The site on this Peptidase C51 domain-containing protein posed a mixed chemical problem: it consisted largely of loops, in which aromatic rings lay among charged side chains and backbone groups. A 91-residue minibinder had to cover the nonpolar surface without leaving the polar groups unpartnered. All structures and outcomes here were model predictions, and experiments might disagree.

Target sequence: MSEPHWITRARGYLGMREIPGPKHEPRILKFWEQIKAPFRDDETSWCGAFVGGVLAESGLPIAQGAAAARSWLKLPTKLASPVVGCIVIFWRGTPQGWSGHVGFVVGRDTNGNLMVLGGNQGDMVSIKPFSKDRVLGYRWPDPASKPNASLPLLASDGRVSTNEA

Starting binder: RLSPGVEEGVKDGRLYLAYKAKGEILIIKADKEQPKVLIYSEYGDALMSVKVNENPLKLVFPEPTSESDRILIDALKKVADDILSLYRRSQ

Predicted starting complex, target first:
Amino acid sequence: MSEPHWITRARGYLGMREIPGPKHEPRILKFWEQIKAPFRDDETSWCGAFVGGVLAESGLPIAQGAAAARSWLKLPTKLASPVVGCIVIFWRGTPQGWSGHVGFVVGRDTNGNLMVLGGNQGDMVSIKPFSKDRVLGYRWPDPASKPNASLPLLASDGRVSTNEA
Amino acid sequence: RLSPGVEEGVKDGRLYLAYKAKGEILIIKADKEQPKVLIYSEYGDALMSVKVNENPLKLVFPEPTSESDRILIDALKKVADDILSLYRRSQ
Repeated sequence: MSEPHWITRARGYLGMREIPGPKHEPRILKFWEQIKAPFRDDETSWCGAFVGGVLAESGLPIAQGAAAARSWLKLPTKLASPVVGCIVIFWRGTPQGWSGHVGFVVGRDTNGNLMVLGGNQGDMVSIKPFSKDRVLGYRWPDPASKPNASLPLLASDGRVSTNEA
Repeated sequence: RLSPGVEEGVKDGRLYLAYKAKGEILIIKADKEQPKVLIYSEYGDALMSVKVNENPLKLVFPEPTSESDRILIDALKKVADDILSLYRRSQ
């Protein structure tokens, strides 16, 4: 089963994590530069920078204001349901607020959670289950292709991730 | 004097404002190098950057591209003087 090329690229970052203290992970700093944002540390929530950096490296457009997770709702190609390769945007705090989380959908678990490949999940790039209850929307990042309606079942302990920053 | 809902603090030797708006806390910091202020959520999310024009000293907000952005900008405008004071003192 083939996957979108930006997902293959995103997987290359699995396990990359923040460096505690005054030093910063250079690859996270690179993400901030790639999305042209003024943030210059690995302690600011970097899930948007991760998605944007991966898309930039994949030759794909990034959302205006990509540093902010909810800004990813600005991408033009909306999906009604998740498929592998799509971007998912979640709210944090309240649905009407400004905080959020963003990542790539890579599958589902047996409990109906989305399996999300994202940055700043437990301070690292990882694949974690997220409840659909907090979804604000789905976006397809490649204007030149059609999504493949695939959402494979992945192994999971079924515990929904809440450690997103 | 800070506006209602605004508190000032210091973290790692750097000034910041904590501004309660719309039931959330916004963290506002001056950029270390560029004439900008940076807006974060209390969870550490980067929300927005706002340019600072230095002559005359004023905030230059980006054009909102969503209702959420517009509401955030409106909230920040209410405390613009506090933010500019923070910026000046951070230089």

Each variant was made on the running best, initially the starting binder. Residues belong to the binder unless marked as the target's.

Binding, given Y43N and A46Y, was predicted to drop. Both positions lay in one loop, where Y43 had rested against target R92, G93 and S99, and A46 against target F39 and A67. The variant could not be placed reliably on the target. Losing a ring at 43 or crowding position 46 could each have been responsible.

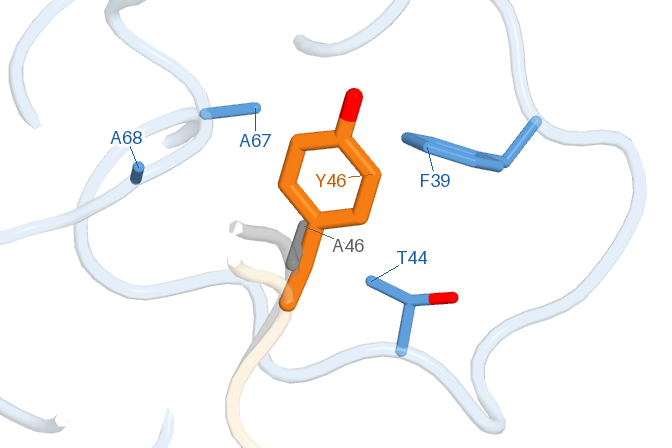
A46Y beside target F39, T44, A67 and A68, with the old side chain gray, the new one orange and target residues blue. These views use one predicted model apiece and draw its polar contacts as dashes; some don't hold up in repeat predictions, and the text doesn't count them.

The D45T variant was expected to bind more weakly than the running best. In that same loop, D45 had formed a salt bridge with target R92 and hydrogen bonds to target S45 and the target G100 backbone. No dependable complex emerged, but neutral, branched threonine probably could not stand in for the carboxylate.

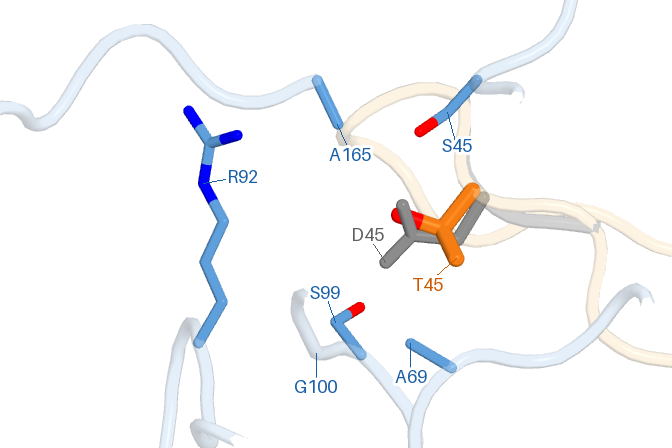
D45T with target S45, R92, S99 and G100.

Carrying Y40T, Y43Q and D45Y, the binder was impaired in modelled binding. Y40, on strand 4, had covered target F39 and T44. The variant removed that ring, the Y43 ring and the D45 charge together, and its binding mode was uncertain, so the cost could not be apportioned.

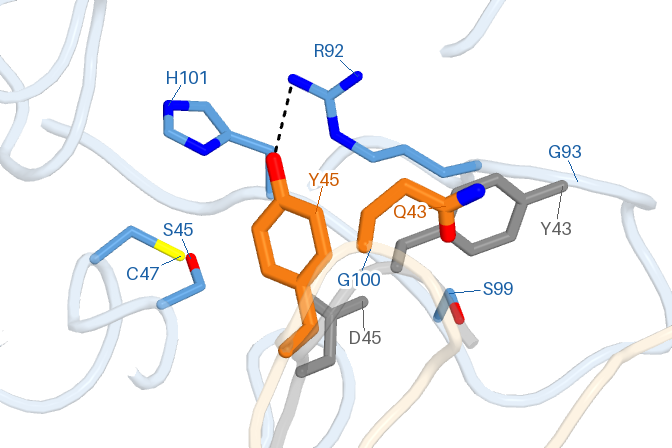
D45Y and Y43Q near target S45, R92, G93, S99 and G100.

For E24K, L38A and Y43F, computed binding deteriorated sharply relative to the running best. E24, on strand 3, had hydrogen-bonded to the backbone of target W98, and L38, on strand 4, had lain against target P38 and F39. With no trustworthy new structure, the reversed charge, the shortened nonpolar side chain and the missing hydroxyl all remained possible causes.

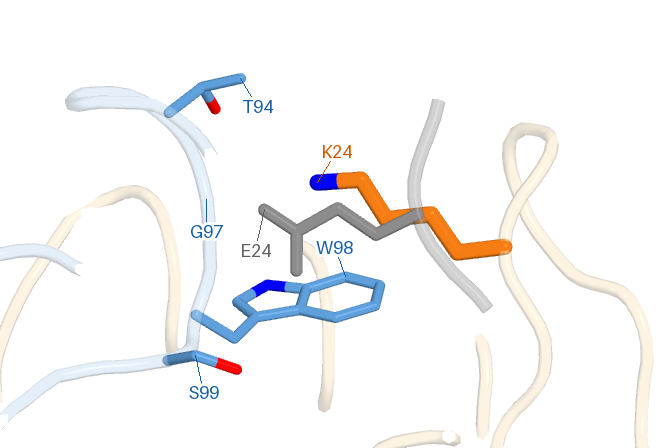
E24K beside target T94, G97, W98 and S99.

Once K32D, Y43N and A46W were made, the predicted interaction was severely undermined. Loop residue K32 had made no lasting target contact, and the variant found no convincing placement. As with the earlier tyrosine, a large ring may not have fitted at 46, although Y43N accompanied both replacements.

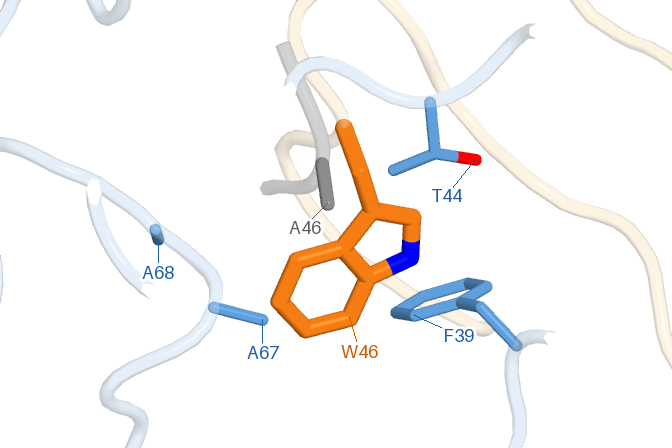
A46W with target F39, T44, A67 and A68.

In mutant K36M, predicted target binding was greatly enhanced. On strand 4, lysine had only grazed target P38, whereas methionine packed against it. A flexible, uncharged side chain probably suited the nonpolar proline ring better. Elsewhere, T65 gained packing and a hydrogen bond with target Q64. This variant became the running best.

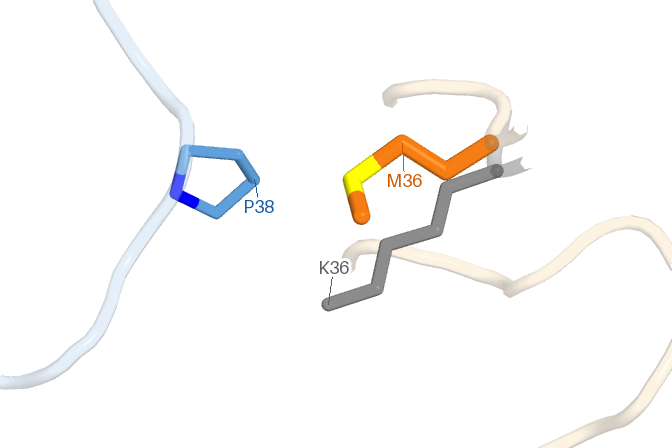
K36M next to target P38.

Modelled binding, given A46F, S49F and I71F, dropped steeply. F46 still met target F39 and A67, F49 on strand 5 spread from target P38 to target A37 and F39, and position 71 on helix 1 stayed at the fringe of target W98. However, G44 lost its backbone hydrogen bond with target S45, L38 left target P38, and T65 lost its hydrogen bond to target Q64. The added bulk may have unseated the binder.

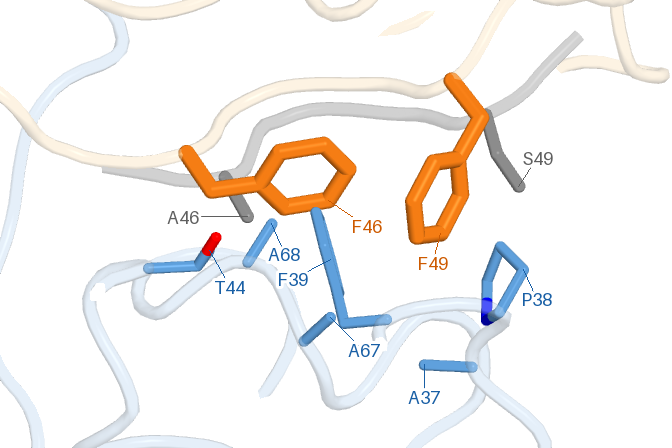
A46F and S49F among target A37, P38, F39 and A67.

The variant with S41D, D45E and T65D was expected to bind far more weakly than the running best. Position 41, on strand 4, kept its hydrogen bond to target S99, and the longer E45 reached the backbone of target A69 as well as target G100. Loop residue D65 no longer hydrogen-bonded to target K74, nor S68 to target W98, while Y43 left target G93 and A46 left target A67. The new contacts apparently came at the expense of the surrounding fit.

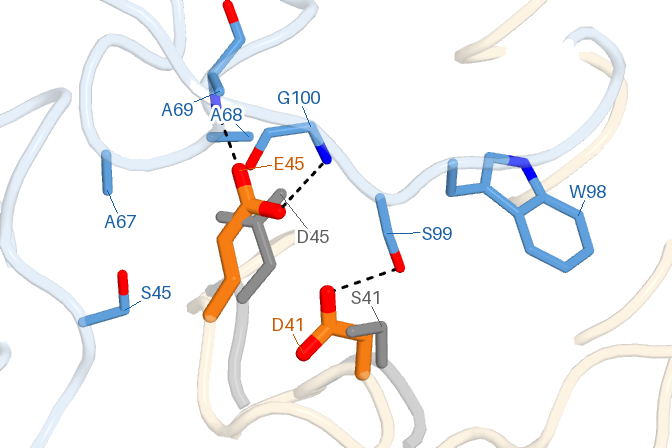
D45E and S41D with target S45, A69, S99 and G100.

Carrying A21G, D45F and E63D, the binder was badly impaired in predicted binding. A21, on strand 2, had only brushed target W98, and loop residue E63 had no regular target partner. No reliable complex was obtained. Phenylalanine could not reproduce the D45 side-chain hydrogen bond to the target G100 backbone, and glycine may also have loosened the strand.

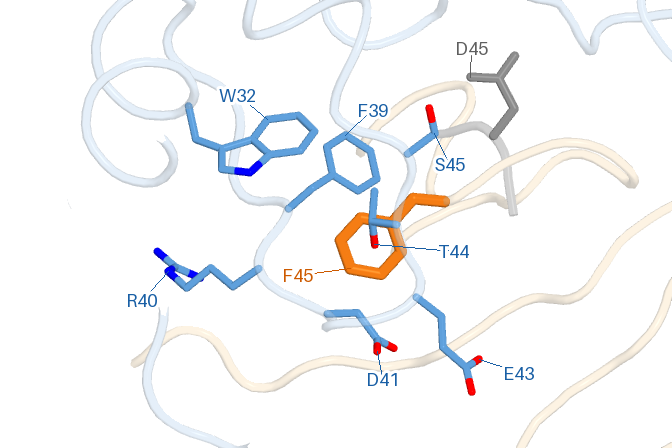
D45F, overlaid on the earlier design's pose, with target W32, F39, T44 and S45.

For A46P and I71Y, computed binding improved relative to the running best. Proline kept alanine's contacts with target F39 and A67 and added target T44 and S45. Its compact ring plausibly filled the space and stiffened the loop. Y71 remained marginal to target W98, and E24 stopped packing against that residue. The contacts pointed toward proline, though neither replacement was tested alone. Both were carried forward.

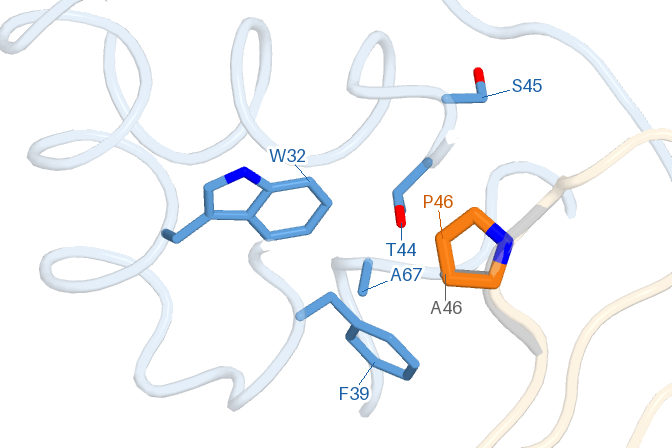
A46P among target W32, F39, T44, S45 and A67.

Once D31I, Y43E and T65N were made, the modelled interaction was strongly undermined. Loop position 31 skimmed target P38 as before. E43 scarcely reached target R92 and S99, where tyrosine had packed, and N65 now made its hydrogen bonds with target Q64 and K74 through backbone groups on one side or the other. The D69 salt bridge to target K74 and the E24 bond to the target W98 backbone disappeared, probably outweighing gains such as an S68 bond to the target G97 backbone.

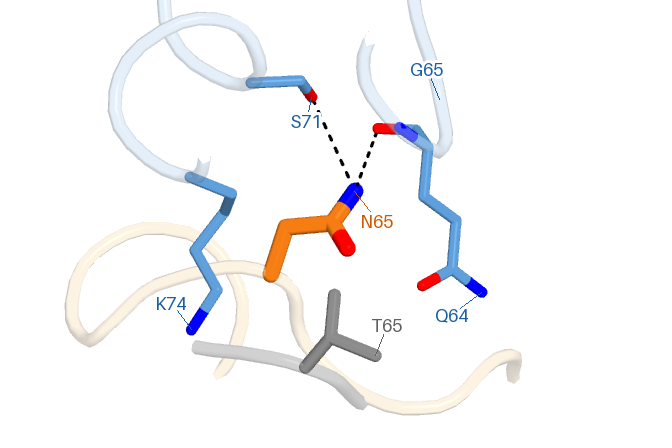
T65N beside target Q64 and K74.

In the mutant with S49P, S68L and Y71S, predicted target binding was enhanced. P49 covered target F39 as well as target P38. On helix 1, L68 traded serine's side-chain hydrogen bond for packing against target R70 and W98, keeping its backbone bond to that tryptophan. The small S71 now hydrogen-bonded to target W98, and A75 packed against it too. The helix seemed to enclose the indole better, although no single replacement could be credited. All three entered the running best.

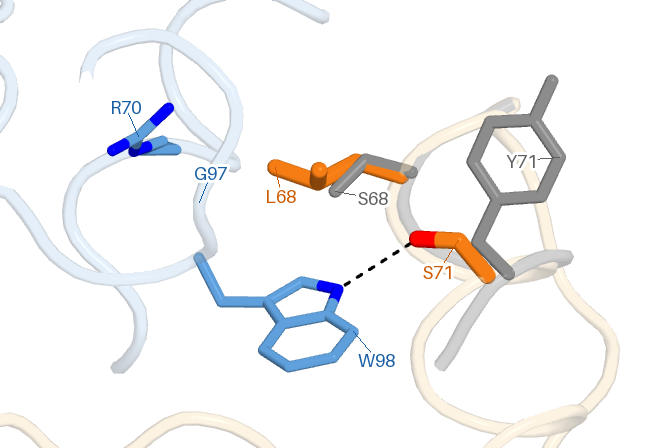
S68L and Y71S with target R70, G97 and W98.

Binding, given K29W, S41L and Y43D, was computed to drop. On strand 3, W29 gave up a salt bridge to target D41 and found no stable substitute. L41 lay against target W98 and S99 but lacked serine's hydrogen bond. D43 exchanged aromatic packing for a salt bridge to target R92 and a hydrogen bond to target S99. These and other new polar contacts seemingly did not repay the losses.

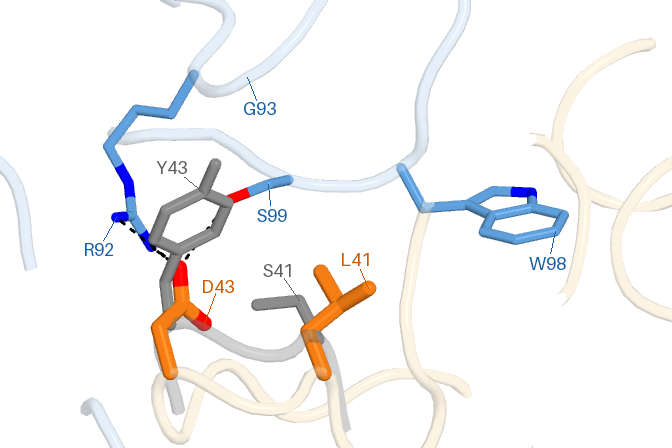
Y43D and S41L near target R92, G93, W98 and S99.

The M48R variant was expected to show weaker binding than the running best. Methionine, on strand 5, had made only glancing contact with target F39, and arginine brought a positive charge close to target K74. Repulsion was the likely cause. P49 also slipped off target F39, while D31 gained a salt bridge to target R40.

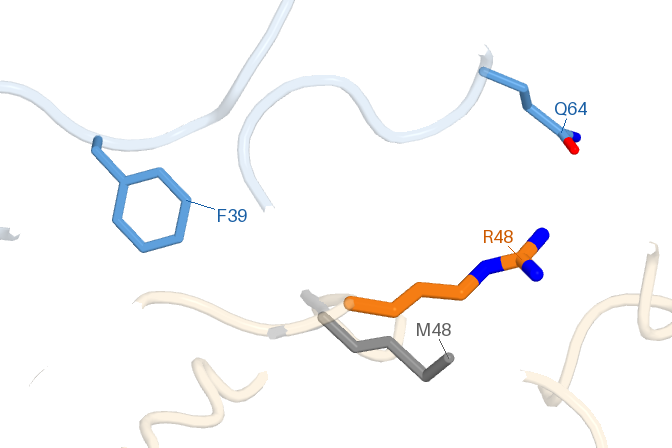
M48R with target F39 and Q64.

Carrying E24H, D45T and L68W, the binder was greatly impaired in modelled binding. H24 rested against target T94, G97 and W98 without glutamate's hydrogen bond, and W68 added contact with target A68. T45 lost the salt bridge to target R92 and the hydrogen bonds to target S99 and G100. Since D45T had been unfavorable alone, it probably contributed here.

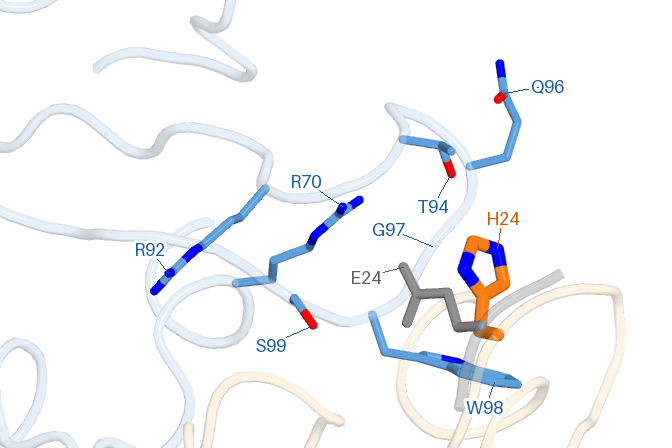
E24H beside target T94, G97 and W98.

For D31N, Y40F and P46G, predicted binding deteriorated sharply, and the binder's position on the target was unresolved. D31 had been peripheral, whereas Y40 and P46 had both covered target F39 and T44. Glycine would have removed packing and loop rigidity together, though the lost tyrosine hydroxyl might also have mattered.

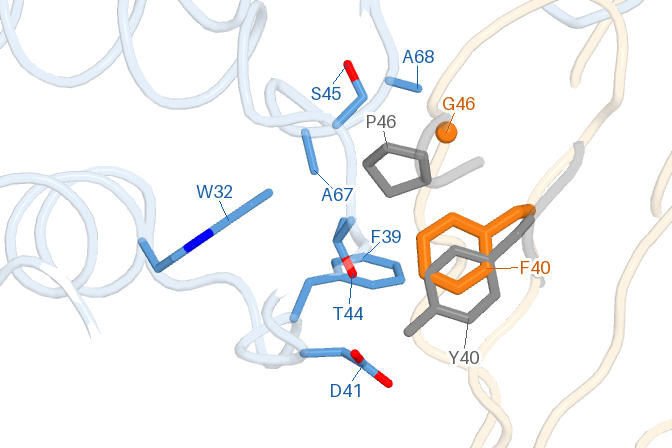
P46G and Y40F, overlaid on the earlier design's pose, with target F39, T44, S45 and A67.

Once L68F was made, the predicted interaction was preserved at about the level of the running best. Phenylalanine kept the packing against target R70 and W98 and reached target A68, but the backbone hydrogen bond to target W98 was absent. Gain and loss may have cancelled, and leucine was retained.

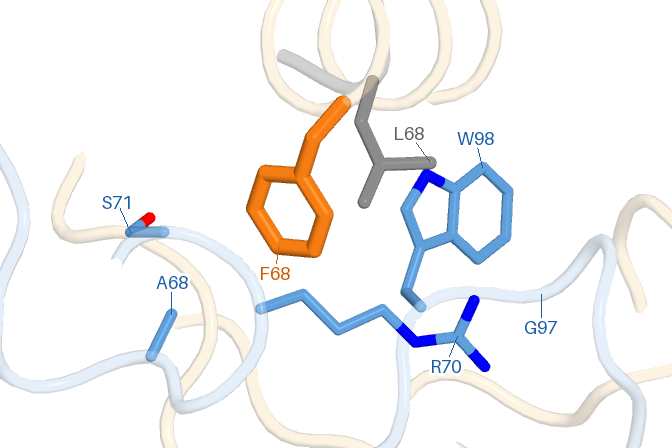
L68F with target A68, R70 and W98.

In the mutant with L26M, G44M and L72W, computed target binding was diminished. M26 on strand 3 and W72 on helix 1 both still met target W98, and M44 kept its backbone bond with target S45 while touching target E43. Yet A21, K22 and L68 all lost their packing against target W98, suggesting that extra bulk had displaced neighbors around the indole.

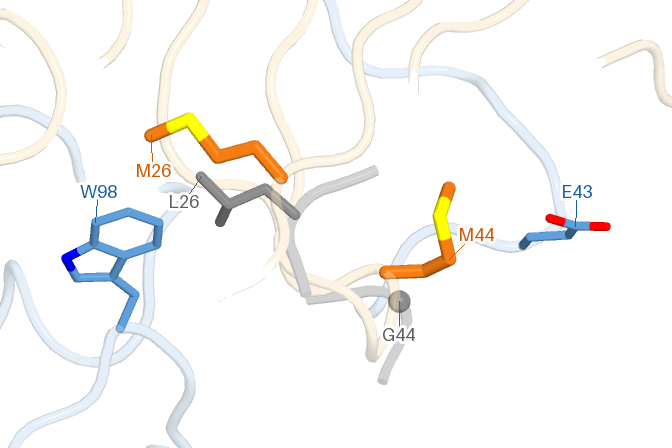
G44M and L26M with target E43 and W98.

The best design overall carried K36M, A46P, S49P, S68L and I71S, the last by way of tyrosine. Its modelled interface was well defined, and it was predicted to bind far better than the start.

Final binder: RLSPGVEEGVKDGRLYLAYKAKGEILIIKADKEQPMVLIYSEYGDPLMPVKVNENPLKLVFPEPTSELDRSLIDALKKVADDILSLYRRSQ

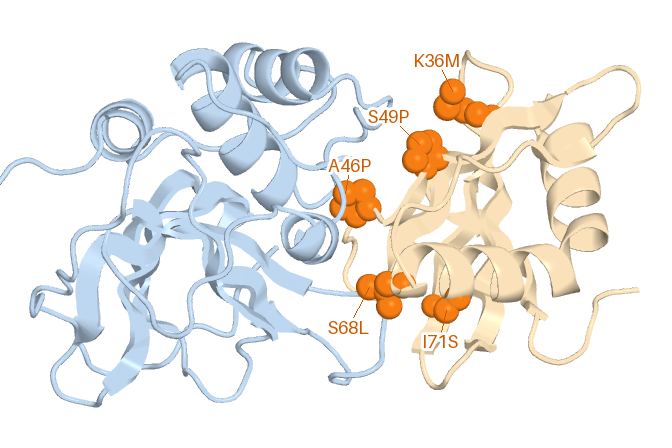
The whole final complex, with the target pale blue, the binder pale orange and side chains that differ from the start as orange spheres.

The predictions favored close nonpolar cover of target P38 and F39, supplied by M36, L38, Y40, P46 and P49; only methionine at 36 was shown to help in isolation. They also favored surrounding target W98 with A21, K22, L26, L47, L68, L72 and A75, with hydrogen bonds from E24 and S71. Position 68 accepted leucine or phenylalanine about equally.

Among the polar contacts, aspartate at 45 had the clearest support, engaging target R92, S99 and G100. Nearby, the favored design kept the S41 hydrogen bond to target S99, the Y43 ring against target R92 and G93, and the G44 backbone bond with target S45. Farther out, K11 and K29 paired with target E43 and D41, and D69 with target K74. The predictions disfavored giving up the aspartate at 45 or placing a positive charge at 48, near target K74. On the weaker evidence of combined replacements, they also disfavored replacing Y43, putting an aromatic ring or glycine at 46, and crowding target W98 with tryptophan at 68 or 72.